# Mutating a nanobody against the molybdopterin synthase sulfur carrier subunit

The target is the molybdopterin synthase sulfur carrier subunit: MSVHVKYFASLREAMGRSHDDIPFTTTITVTEVWKHATQNMQKPDRLLVAVNQEYASFDKEVCDGDEVAFFPPVTGG

The starting nanobody, numbered sequentially along its chain: EVQLVESGGGLVQPGGSLTLSCAASGSISHIFQMAWYRQAPGKKRELVAGIDSNGGTSYMDSVKGRFTISRDNAKNSVYLQMNSLRAEDTAVYYCTALAVARGGRPLDEYWGQGTLVTVSS

Structure prediction before any mutation:
């Protein structure tokens, strides 16, 4: 009954941790996952997300047992 | 099992050139992004150059115009051409990939063992 959150690269370093598990009570968006997992930390610019190993938008709905990975881009400058 | 192996490091004089190579071995399903990082003694690791799945590239400011990242998708390899090298470029250089391995492995960040680049007169 949880969503598995992972952080990679410089985000992992900034967070001081590599993962969180948040309770799944109802279907929520990736945005809501971020808010719960990080306690509403300001989202970094151009943050990328993958849900179950595929790029996703922050509007994607997340289900019980899903893996949500957040990471910064290595491009964009 | 995915492994990244860097090569091409060495000792070079200021103004010289080196090409770093990184080959990803193992069964890879998908690569999200690849990058070169470096770390000099006593300093934080820093992102040097990155390349995404669409071929977009970027560089840290101090290496723009001197370094070029490229990739060969058929070989799952990434390269860093380093020109006009300076003493401050001395560091261990690491290849990284954010990727999914075949066989149901989770998305993960893979790191090479590093290759030393020394720029000294």
């Amino acid at each position: 009954m949880s969503v598995h959150v992972k952080y990679f690269a410089s985000l992992r370093e900034a967070m001081g941790r590599s993962h969180d598990d948040i309770p799944f009570t109802t279907t929520i968006t990736v945005t809501e996952v971020w808010k719960h997992a990080t306690q509403n930390m300001q989202k970094p610019d151009r943050l990328l997300v993958a849900v179950n190993q595929e790029y996703a938008s922050f509007d994607k709905e997340v289900c019980d047992g899903d893996e949500v990975a957040f990471f910064p881009p290595v491009t964009g400058g | 099992e995915v492994q990244l192996v860097e090569s091409g490091g060495g000792l070079v004089q200021p103004g010289g050139s080196l090409t770093l190579s990184c080959a990803a071995s193992g069964s890879i399903s998908h690569i999200f992004q690849m990058a070169w990082y470096r770390q000099a003694p006593g300093k934080k690791r820093e992102l040097v150059a990155g390349i995404d799945s669409n071929g977009g590239t970027s560089y840290m400011d101090s290496v723009k115009g001197r370094f070029t990242i490229s990739r060969d998708n058929a070989k799952n390899s990434v390269y860093l051409q380093m020109n006009s090298l300076r003493a401050e470029d001395t560091a261990v250089y690491y290849c990284t990939a954010l990727a999914v391995a075949r066989g149901g492995r989770p998305l993960d960040e893979y790191w090479g063992q590093g290759t030393l680049v020394t720029v000294s007169s």

Every structure and effect below comes from comparing computed models, and none is measured.

## Candidate 1

What is the effect of mutating the binder's glutamine 33 to asparagine, glycine 56 to aspartate, serine 58 to tyrosine and leucine 98 to glycine?

Predicted binding suffers greatly against the reference, meaning the best design so far, here the starting nanobody. In the reference, binder Gln33 and Leu98 both lie against target Phe71. Shortening them may uncover that ring, but the candidate cannot be placed reliably, so its contacts are unknown.

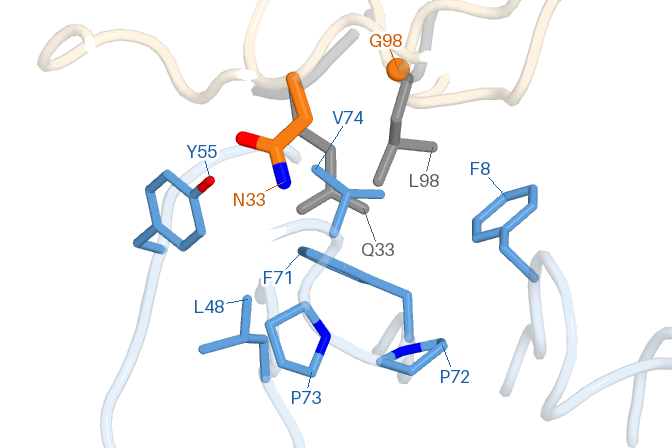
Glutamine 33 to asparagine and leucine 98 to glycine are overlaid on the reference pose, with old side chains gray, new ones orange and target residues, including Phe8 and Phe71, blue. Only one of the repeated predictions is pictured each time, with dashes for its possible hydrogen bonds; a bond that most other predictions lack is treated as absent in the text.

## Candidate 2

Does it help or hurt to mutate phenylalanine 32 to tyrosine, glycine 50 to phenylalanine, serine 53 to arginine and aspartate 108 to proline?

It hurts predicted binding badly. Binder Phe32 normally nestles among target Ala50, Gln53, Glu54, Tyr55 and Phe71, where an extra hydroxyl might not fit. With no dependable pose, the other mutations remain equally suspect.

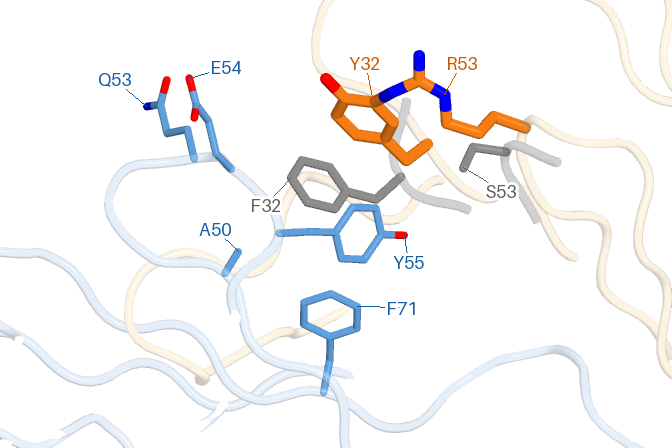
Phenylalanine 32 to tyrosine and serine 53 to arginine are overlaid on the reference pose near target Tyr55 and Phe71.

## Candidate 3

Do glutamine 33 to asparagine, glycine 56 to aspartate, threonine 57 to proline and leucine 107 to proline make a better or a worse binder?

They make a far worse predicted binder, of uncertain placement. In the reference, binder Gln33 hydrogen-bonds to the backbone of target Pro72. Asparagine may be too short to reach it, and either proline could distort the binder's backbone.

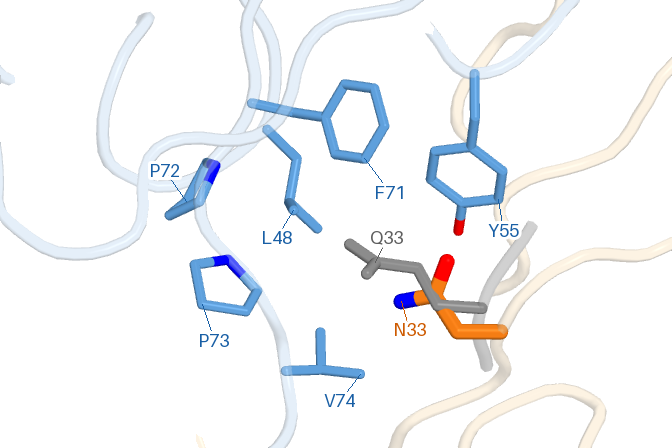
Glutamine 33 to asparagine is overlaid on the reference pose beside target Phe71, Pro72 and Val74.

## Candidate 4

Does leucine 107 to proline, on its own, compromise recognition of the target?

Yes, predicted recognition is severely compromised, and no reliable pose emerges. Leu107, in the binder's CDR3 loop, rests on target Phe8 in the reference. Proline has less reach, restricts the backbone and lacks an amide hydrogen, any of which could matter. This mutation alone could account for candidate 3.

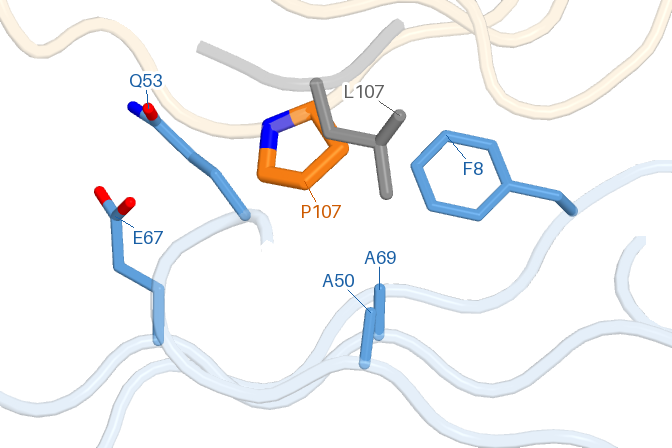
Leucine 107 to proline is shown with target Phe8, Gln53 and Glu67.

## Candidate 5

Does serine 58 to glycine weaken or strengthen association with the target?

It strengthens the predicted association, and this candidate becomes the reference. Ser58, in the binder's CDR2, hydrogen-bonds to the backbone of target Val74 and leans on Thr75, whereas glycine only grazes that loop. Losing contacts does not explain a gain, though the extra room may let the target loop settle more comfortably.

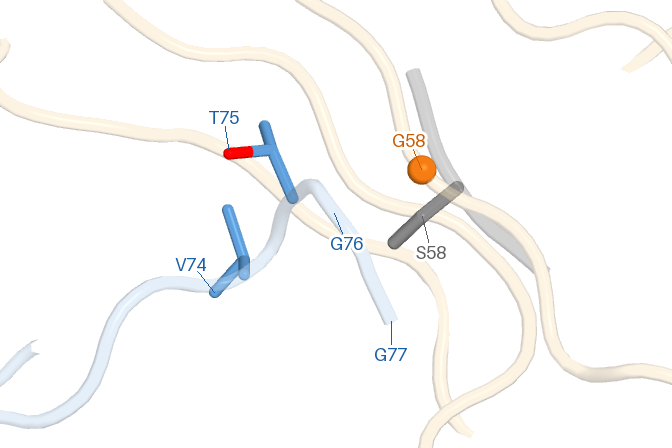
Serine 58 to glycine is shown beside target Val74 through Gly77.

## Candidate 6

Does the binder gain or lose affinity with leucine 107 to glutamate?

It loses a great deal of predicted affinity and has no convincing pose. Glutamate would bring a charge to the nonpolar ring of target Phe8, with target Glu67 nearby to repel it. Together with the proline result, this suggests that binder position 107 needs a hydrophobic side chain on an ordinary backbone.

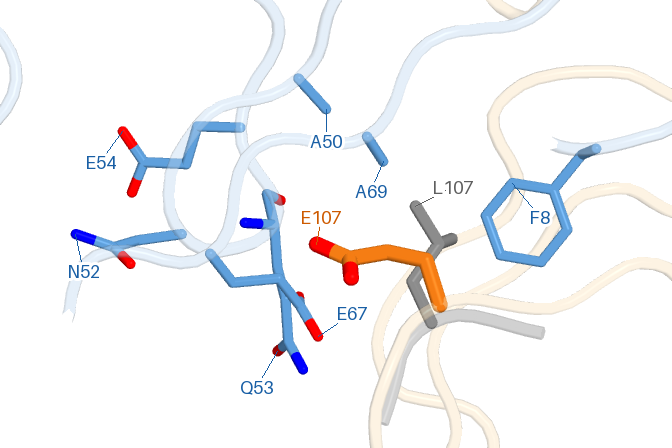
Leucine 107 to glutamate is overlaid on the reference pose near target Phe8 and Glu67.

## Candidate 7

How do threonine 57 to asparagine, leucine 98 to histidine, valine 100 to tyrosine and aspartate 108 to valine affect binding?

The predicted effect is strongly unfavourable. In the reference, binder Leu98 spans target Phe8 and Phe71, and binder Val100 meets target Gln53. Histidine may be too polar or tyrosine too large, but the modelled complex is too uncertain to tell.

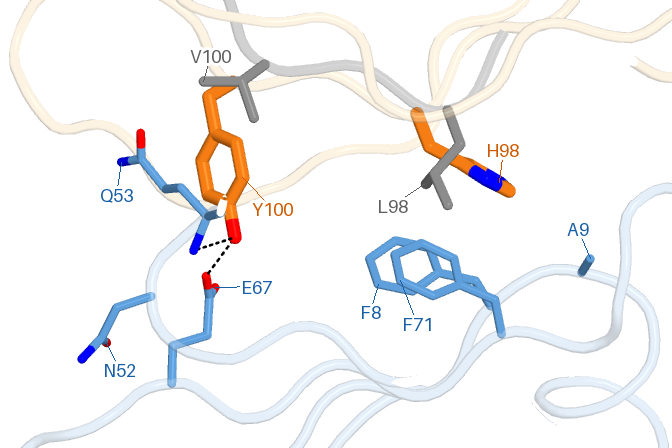
Leucine 98 to histidine and valine 100 to tyrosine appear with target Phe8, Gln53 and Phe71.

## Candidate 8

How would you rate glutamine 33 to asparagine, asparagine 54 to aspartate, threonine 57 to proline and aspartate 108 to phenylalanine?

They hurt predicted binding greatly, leaving no trustworthy pose. Of the binder residues replaced, only Gln33 engages the target closely. Every candidate with asparagine there fares poorly, which casts suspicion on that mutation without isolating it.

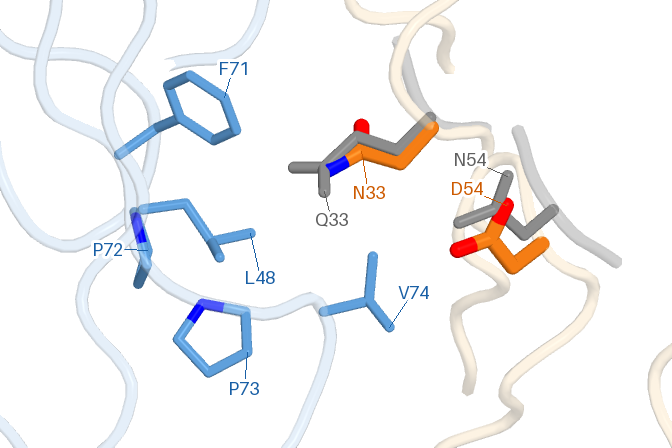
Glutamine 33 to asparagine and asparagine 54 to aspartate appear with target Phe71 through Val74.

## Candidate 9

Is the binder better or worse with histidine 30 to asparagine, alanine 35 to phenylalanine, glycine 50 to methionine and glycine 58 to glutamine?

It is predicted to be far worse. Binder Ala35, Gly50 and Gly58 all lie near target Val74, so enlarging them together plausibly fills the space that valine occupies. No reliable pose is available to confirm this.

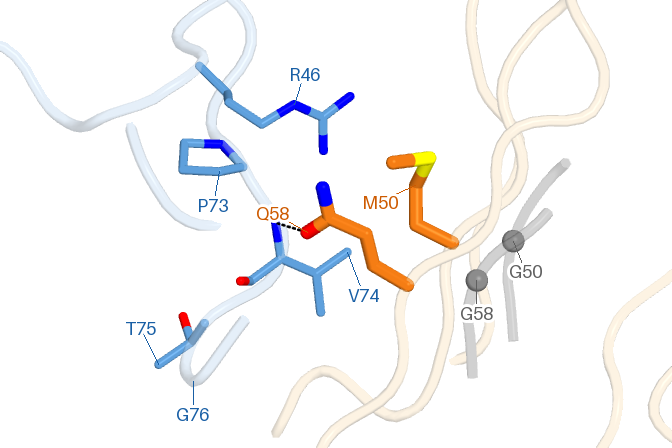
Glycine 58 to glutamine and glycine 50 to methionine appear with target Val74 and Thr75.

## Candidate 10

Do histidine 30 to lysine, isoleucine 51 to phenylalanine, proline 106 to glycine and leucine 107 to isoleucine compromise recognition?

No, predicted recognition improves, and all four mutations enter the reference. Lys30, in the binder's CDR1, keeps histidine's hydrogen bond to the backbone of target Gln53 and adds a salt bridge to target Glu54, which binder Phe32 no longer presses against.

Binder Ile107 stays on target Phe8, also meets Gln53, and forms backbone hydrogen bonds with target Lys6 and Glu67. The flexible glycine next door may permit this closer fit. Binder positions 51 and 106 themselves remain in only faint contact.

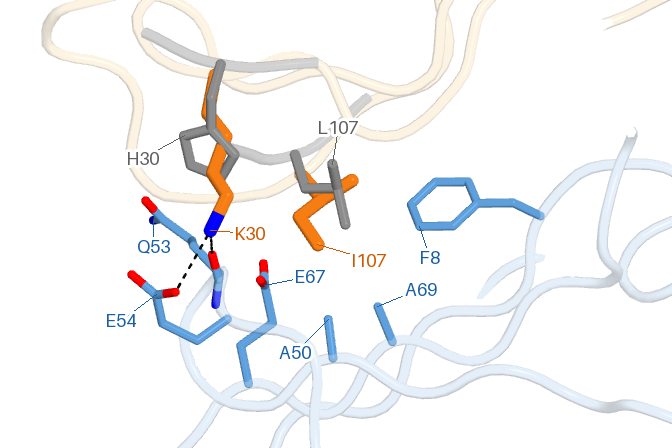
Leucine 107 to isoleucine and histidine 30 to lysine appear with target Phe8, Gln53, Glu54 and Glu67.

## Candidate 11

Does arginine 105 to glycine weaken or strengthen the association?

It does neither appreciably in the prediction, so the reference stays. The backbone hydrogen bond from binder position 105 moves from target Gln53 to Lys6, while binder Ala35, Leu47 and Asp52 lose their packing against target Val74 and Thr75. The arginine side chain seems dispensable, though the contacts do not show why those losses cost so little.

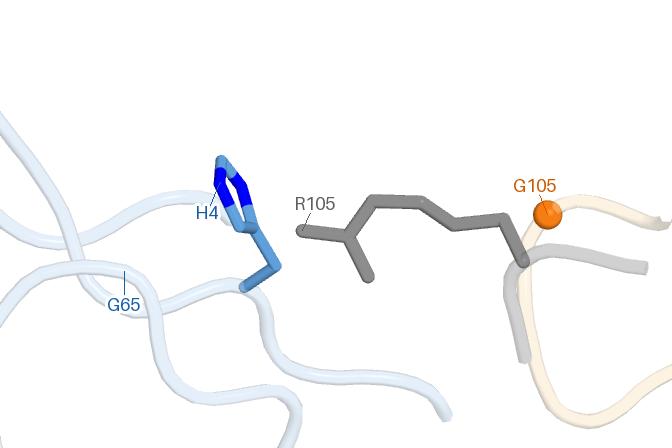
Arginine 105 to glycine is shown with target His4 and Gly65.

## Candidate 12

Is affinity gained or lost with phenylalanine 32 to leucine, glutamine 33 to tryptophan, methionine 34 to valine and isoleucine 107 to phenylalanine?

Predicted affinity falls steeply. Binder Leu32 and Trp33 still lie against the target but lack the hydrogen bonds to its Tyr55 and Pro72. Binder Phe107 covers more target residues yet gives up the bonds to Lys6 and Glu67, and binder Lys30 loses its hydrogen bond and salt bridge. New backbone bonds from binder Ala101 and Gly106 apparently cannot compensate.

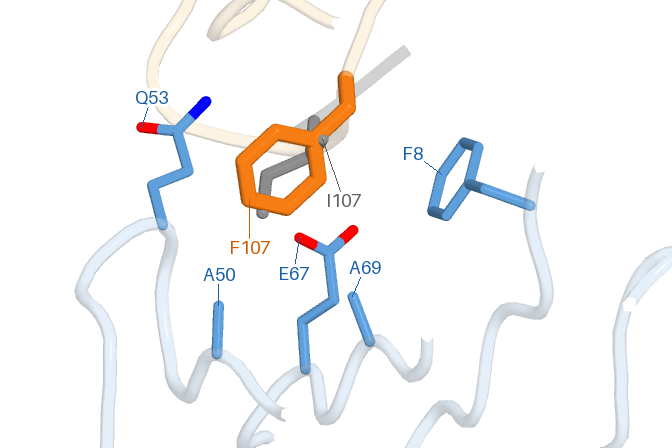
Isoleucine 107 to phenylalanine is shown with target Phe8, Ala50, Gln53 and Ala69.

## Candidate 13

What is the effect of glycine 58 to threonine, glycine 106 to valine, isoleucine 107 to methionine and aspartate 108 to glycine?

Predicted binding suffers heavily. Binder Met107 keeps the backbone bonds and the contact with target Phe8, and binder Val106 meets target Glu67. Binder Thr58 now presses on target Val74 and Thr75, but binder Ala35 and Asp52 lose their hold on those same residues. Threonine may be nudging the target loop out of place.

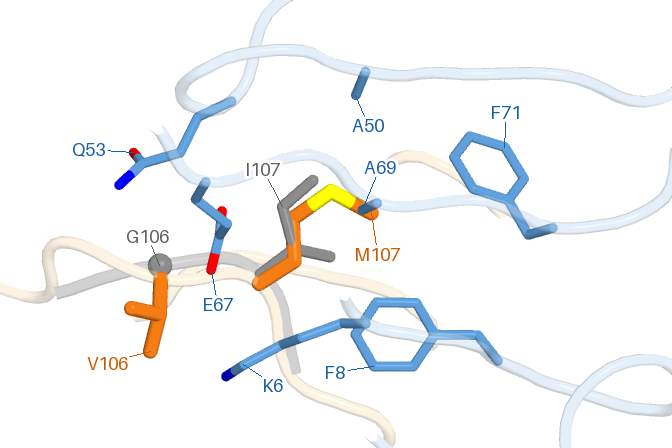
Isoleucine 107 to methionine and glycine 106 to valine appear with target Lys6, Phe8, Glu67 and Phe71.

## Candidate 14

Do methionine 34 to tyrosine, alanine 99 to valine, arginine 105 to glycine and aspartate 108 to phenylalanine help or hurt?

They help predicted binding, and all four join the reference. The contacts offer little explanation: binder Tyr34 only skims target Val74, binder Val99 has no consistent partner, and binder Gly105 loses the backbone bond to target Gln53. Binder Phe108 merely brushes target Lys6 and Phe8. The benefit may be indirect, through the shape of the binder's loops.

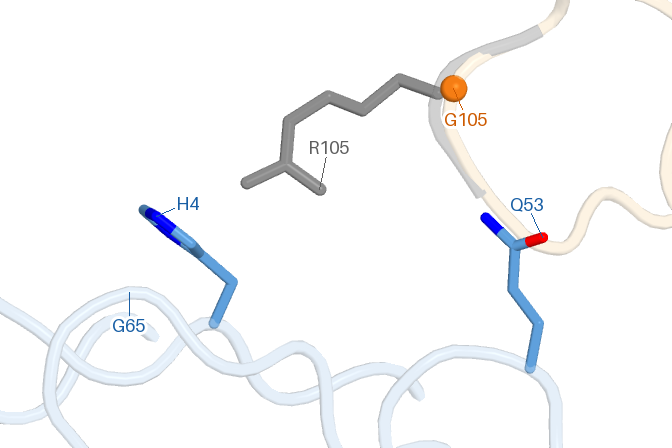
Arginine 105 to glycine is shown with target His4, Gln53 and Gly65.

## Candidate 15

Does lysine 30 to histidine give a better or a worse binder?

It gives a worse predicted binder. Binder His30 only glances against target Gln53, losing both the hydrogen bond to its backbone and the salt bridge to target Glu54. This single mutation isolates lysine's value, which probably comes from its reach and positive charge.

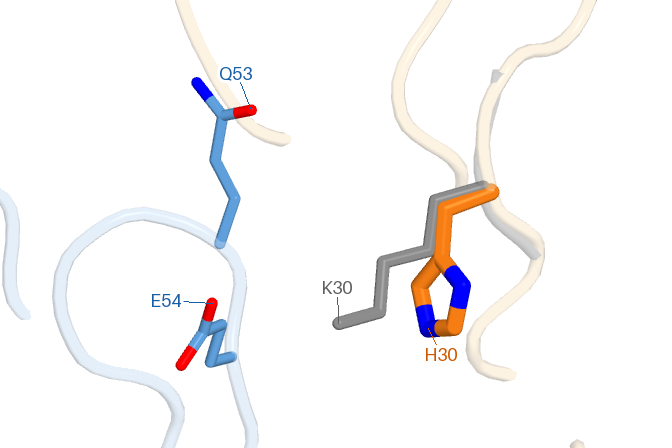
Lysine 30 to histidine is shown beside target Gln53 and Glu54.

## Candidate 16

Do phenylalanine 51 to isoleucine, glycine 58 to threonine, glycine 106 to valine and phenylalanine 108 to glycine compromise recognition?

Yes, predicted recognition is badly compromised, and the pose is unreliable. These binder positions touch the target only lightly in the reference, so lost contacts are an unlikely cause. As in candidate 13, branched side chains replace both glycines, perhaps removing needed room or flexibility.

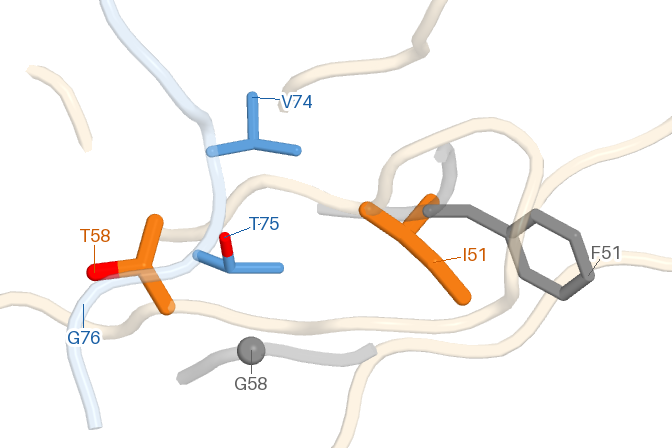
Glycine 58 to threonine and phenylalanine 51 to isoleucine appear with target Val74 through Gly76.

## Candidate 17

Do lysine 30 to tyrosine, glycine 56 to alanine, glycine 58 to threonine and glycine 106 to tyrosine weaken or strengthen the association?

They weaken the predicted association sharply. Binder Tyr30 lacks lysine's links to target Gln53 and Glu54. Binder Tyr106 leans on target Glu67, which loses its bond to the backbone of binder Ile107, and binder Thr58 again presses on target Val74 and Thr75. The added packing seems a poor exchange for the polar contacts.

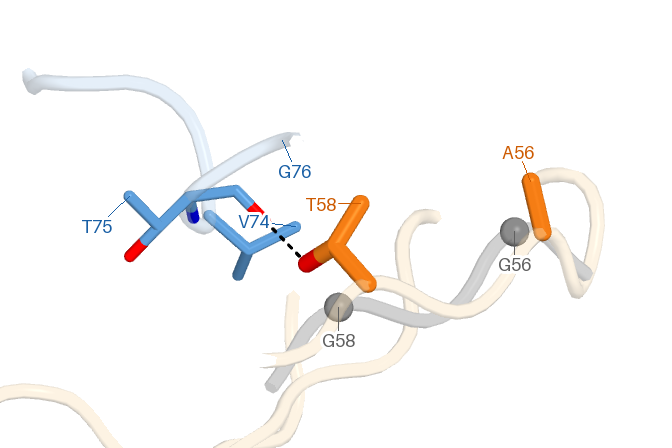
Glycine 58 to threonine and glycine 56 to alanine appear with target Val74 through Gly76.

## Candidate 18

Does the binder gain or lose affinity with phenylalanine 51 to isoleucine, aspartate 52 to leucine, glycine 105 to asparagine and glutamate 109 to glutamine?

It loses much of its predicted affinity and cannot be placed with confidence. In the reference, binder Glu109 rests on target Phe8, hydrogen-bonds to the Ala9 backbone and pairs with Arg12. Neutral glutamine cannot keep that salt bridge, though replacing binder Asp52 beside target Thr75 may also contribute.

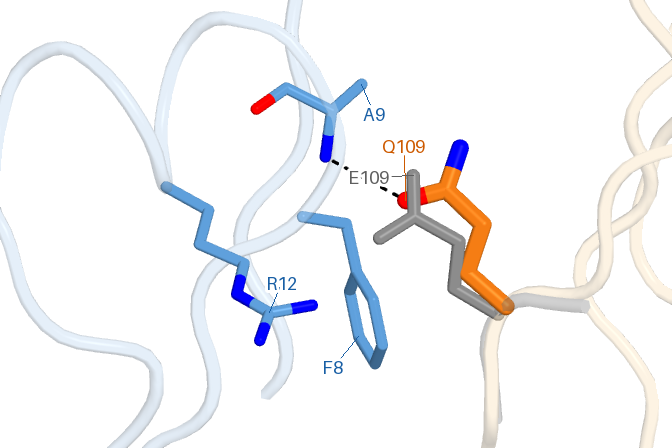
Glutamate 109 to glutamine is shown with target Phe8, Ala9 and Arg12.

## What this target wants from a binder

The best design is candidate 14, which also carries the mutations of candidates 5 and 10. It is predicted to bind far better than the starting nanobody, with a confidently modelled interface.

Its sequence is: EVQLVESGGGLVQPGGSLTLSCAASGSISKIFQYAWYRQAPGKKRELVAGFDSNGGTGYMDSVKGRFTISRDNAKNSVYLQMNSLRAEDTAVYYCTALVVARGGGGIFEYWGQGTLVTVSS

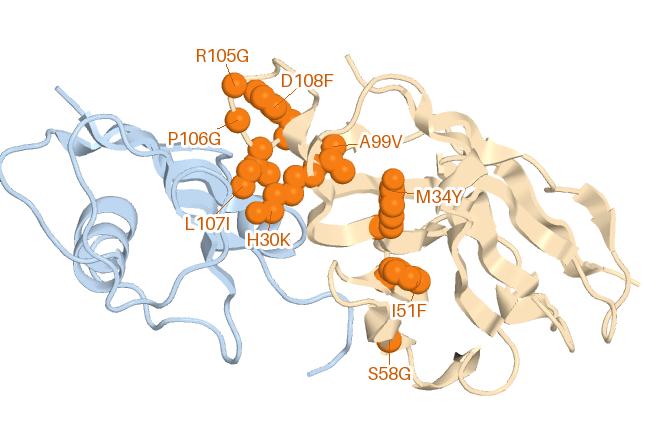
The final complex shows the target in pale blue and the binder in pale orange, with side chains that differ from the start as orange spheres.

The predictions favour a hydrophobic centre. Binder Leu98 covers target Phe8 and Phe71, binder Ile107 adds aliphatic packing on Phe8, and binder Phe32 sets its ring against target Ala50 and Tyr55, with binder Val100 meeting target Gln53. Hydrogen bonds accompany this packing, from binder Gln33 to the backbone of target Pro72 and from the backbone of binder Ile107 to target Lys6 and Glu67.

Around that centre, the models favour complementary charges: binder Lys30 with target Glu54, binder Glu109 with target Arg12, and the binder's framework Arg45 with target Glu13. Of these, only the lysine is tested alone.

Target Val74 and Thr75 appear to need room to settle against binder Ala35, Leu47 and Asp52, and glycine is the favoured residue at binder position 58.

The predictions argue most directly against proline or glutamate at binder position 107 and against returning Lys30 to histidine. More tentatively, because the evidence comes from combined mutations, they discourage shortening binder Gln33, replacing Leu98, or adding bulk at positions 35, 50, 58 and 106.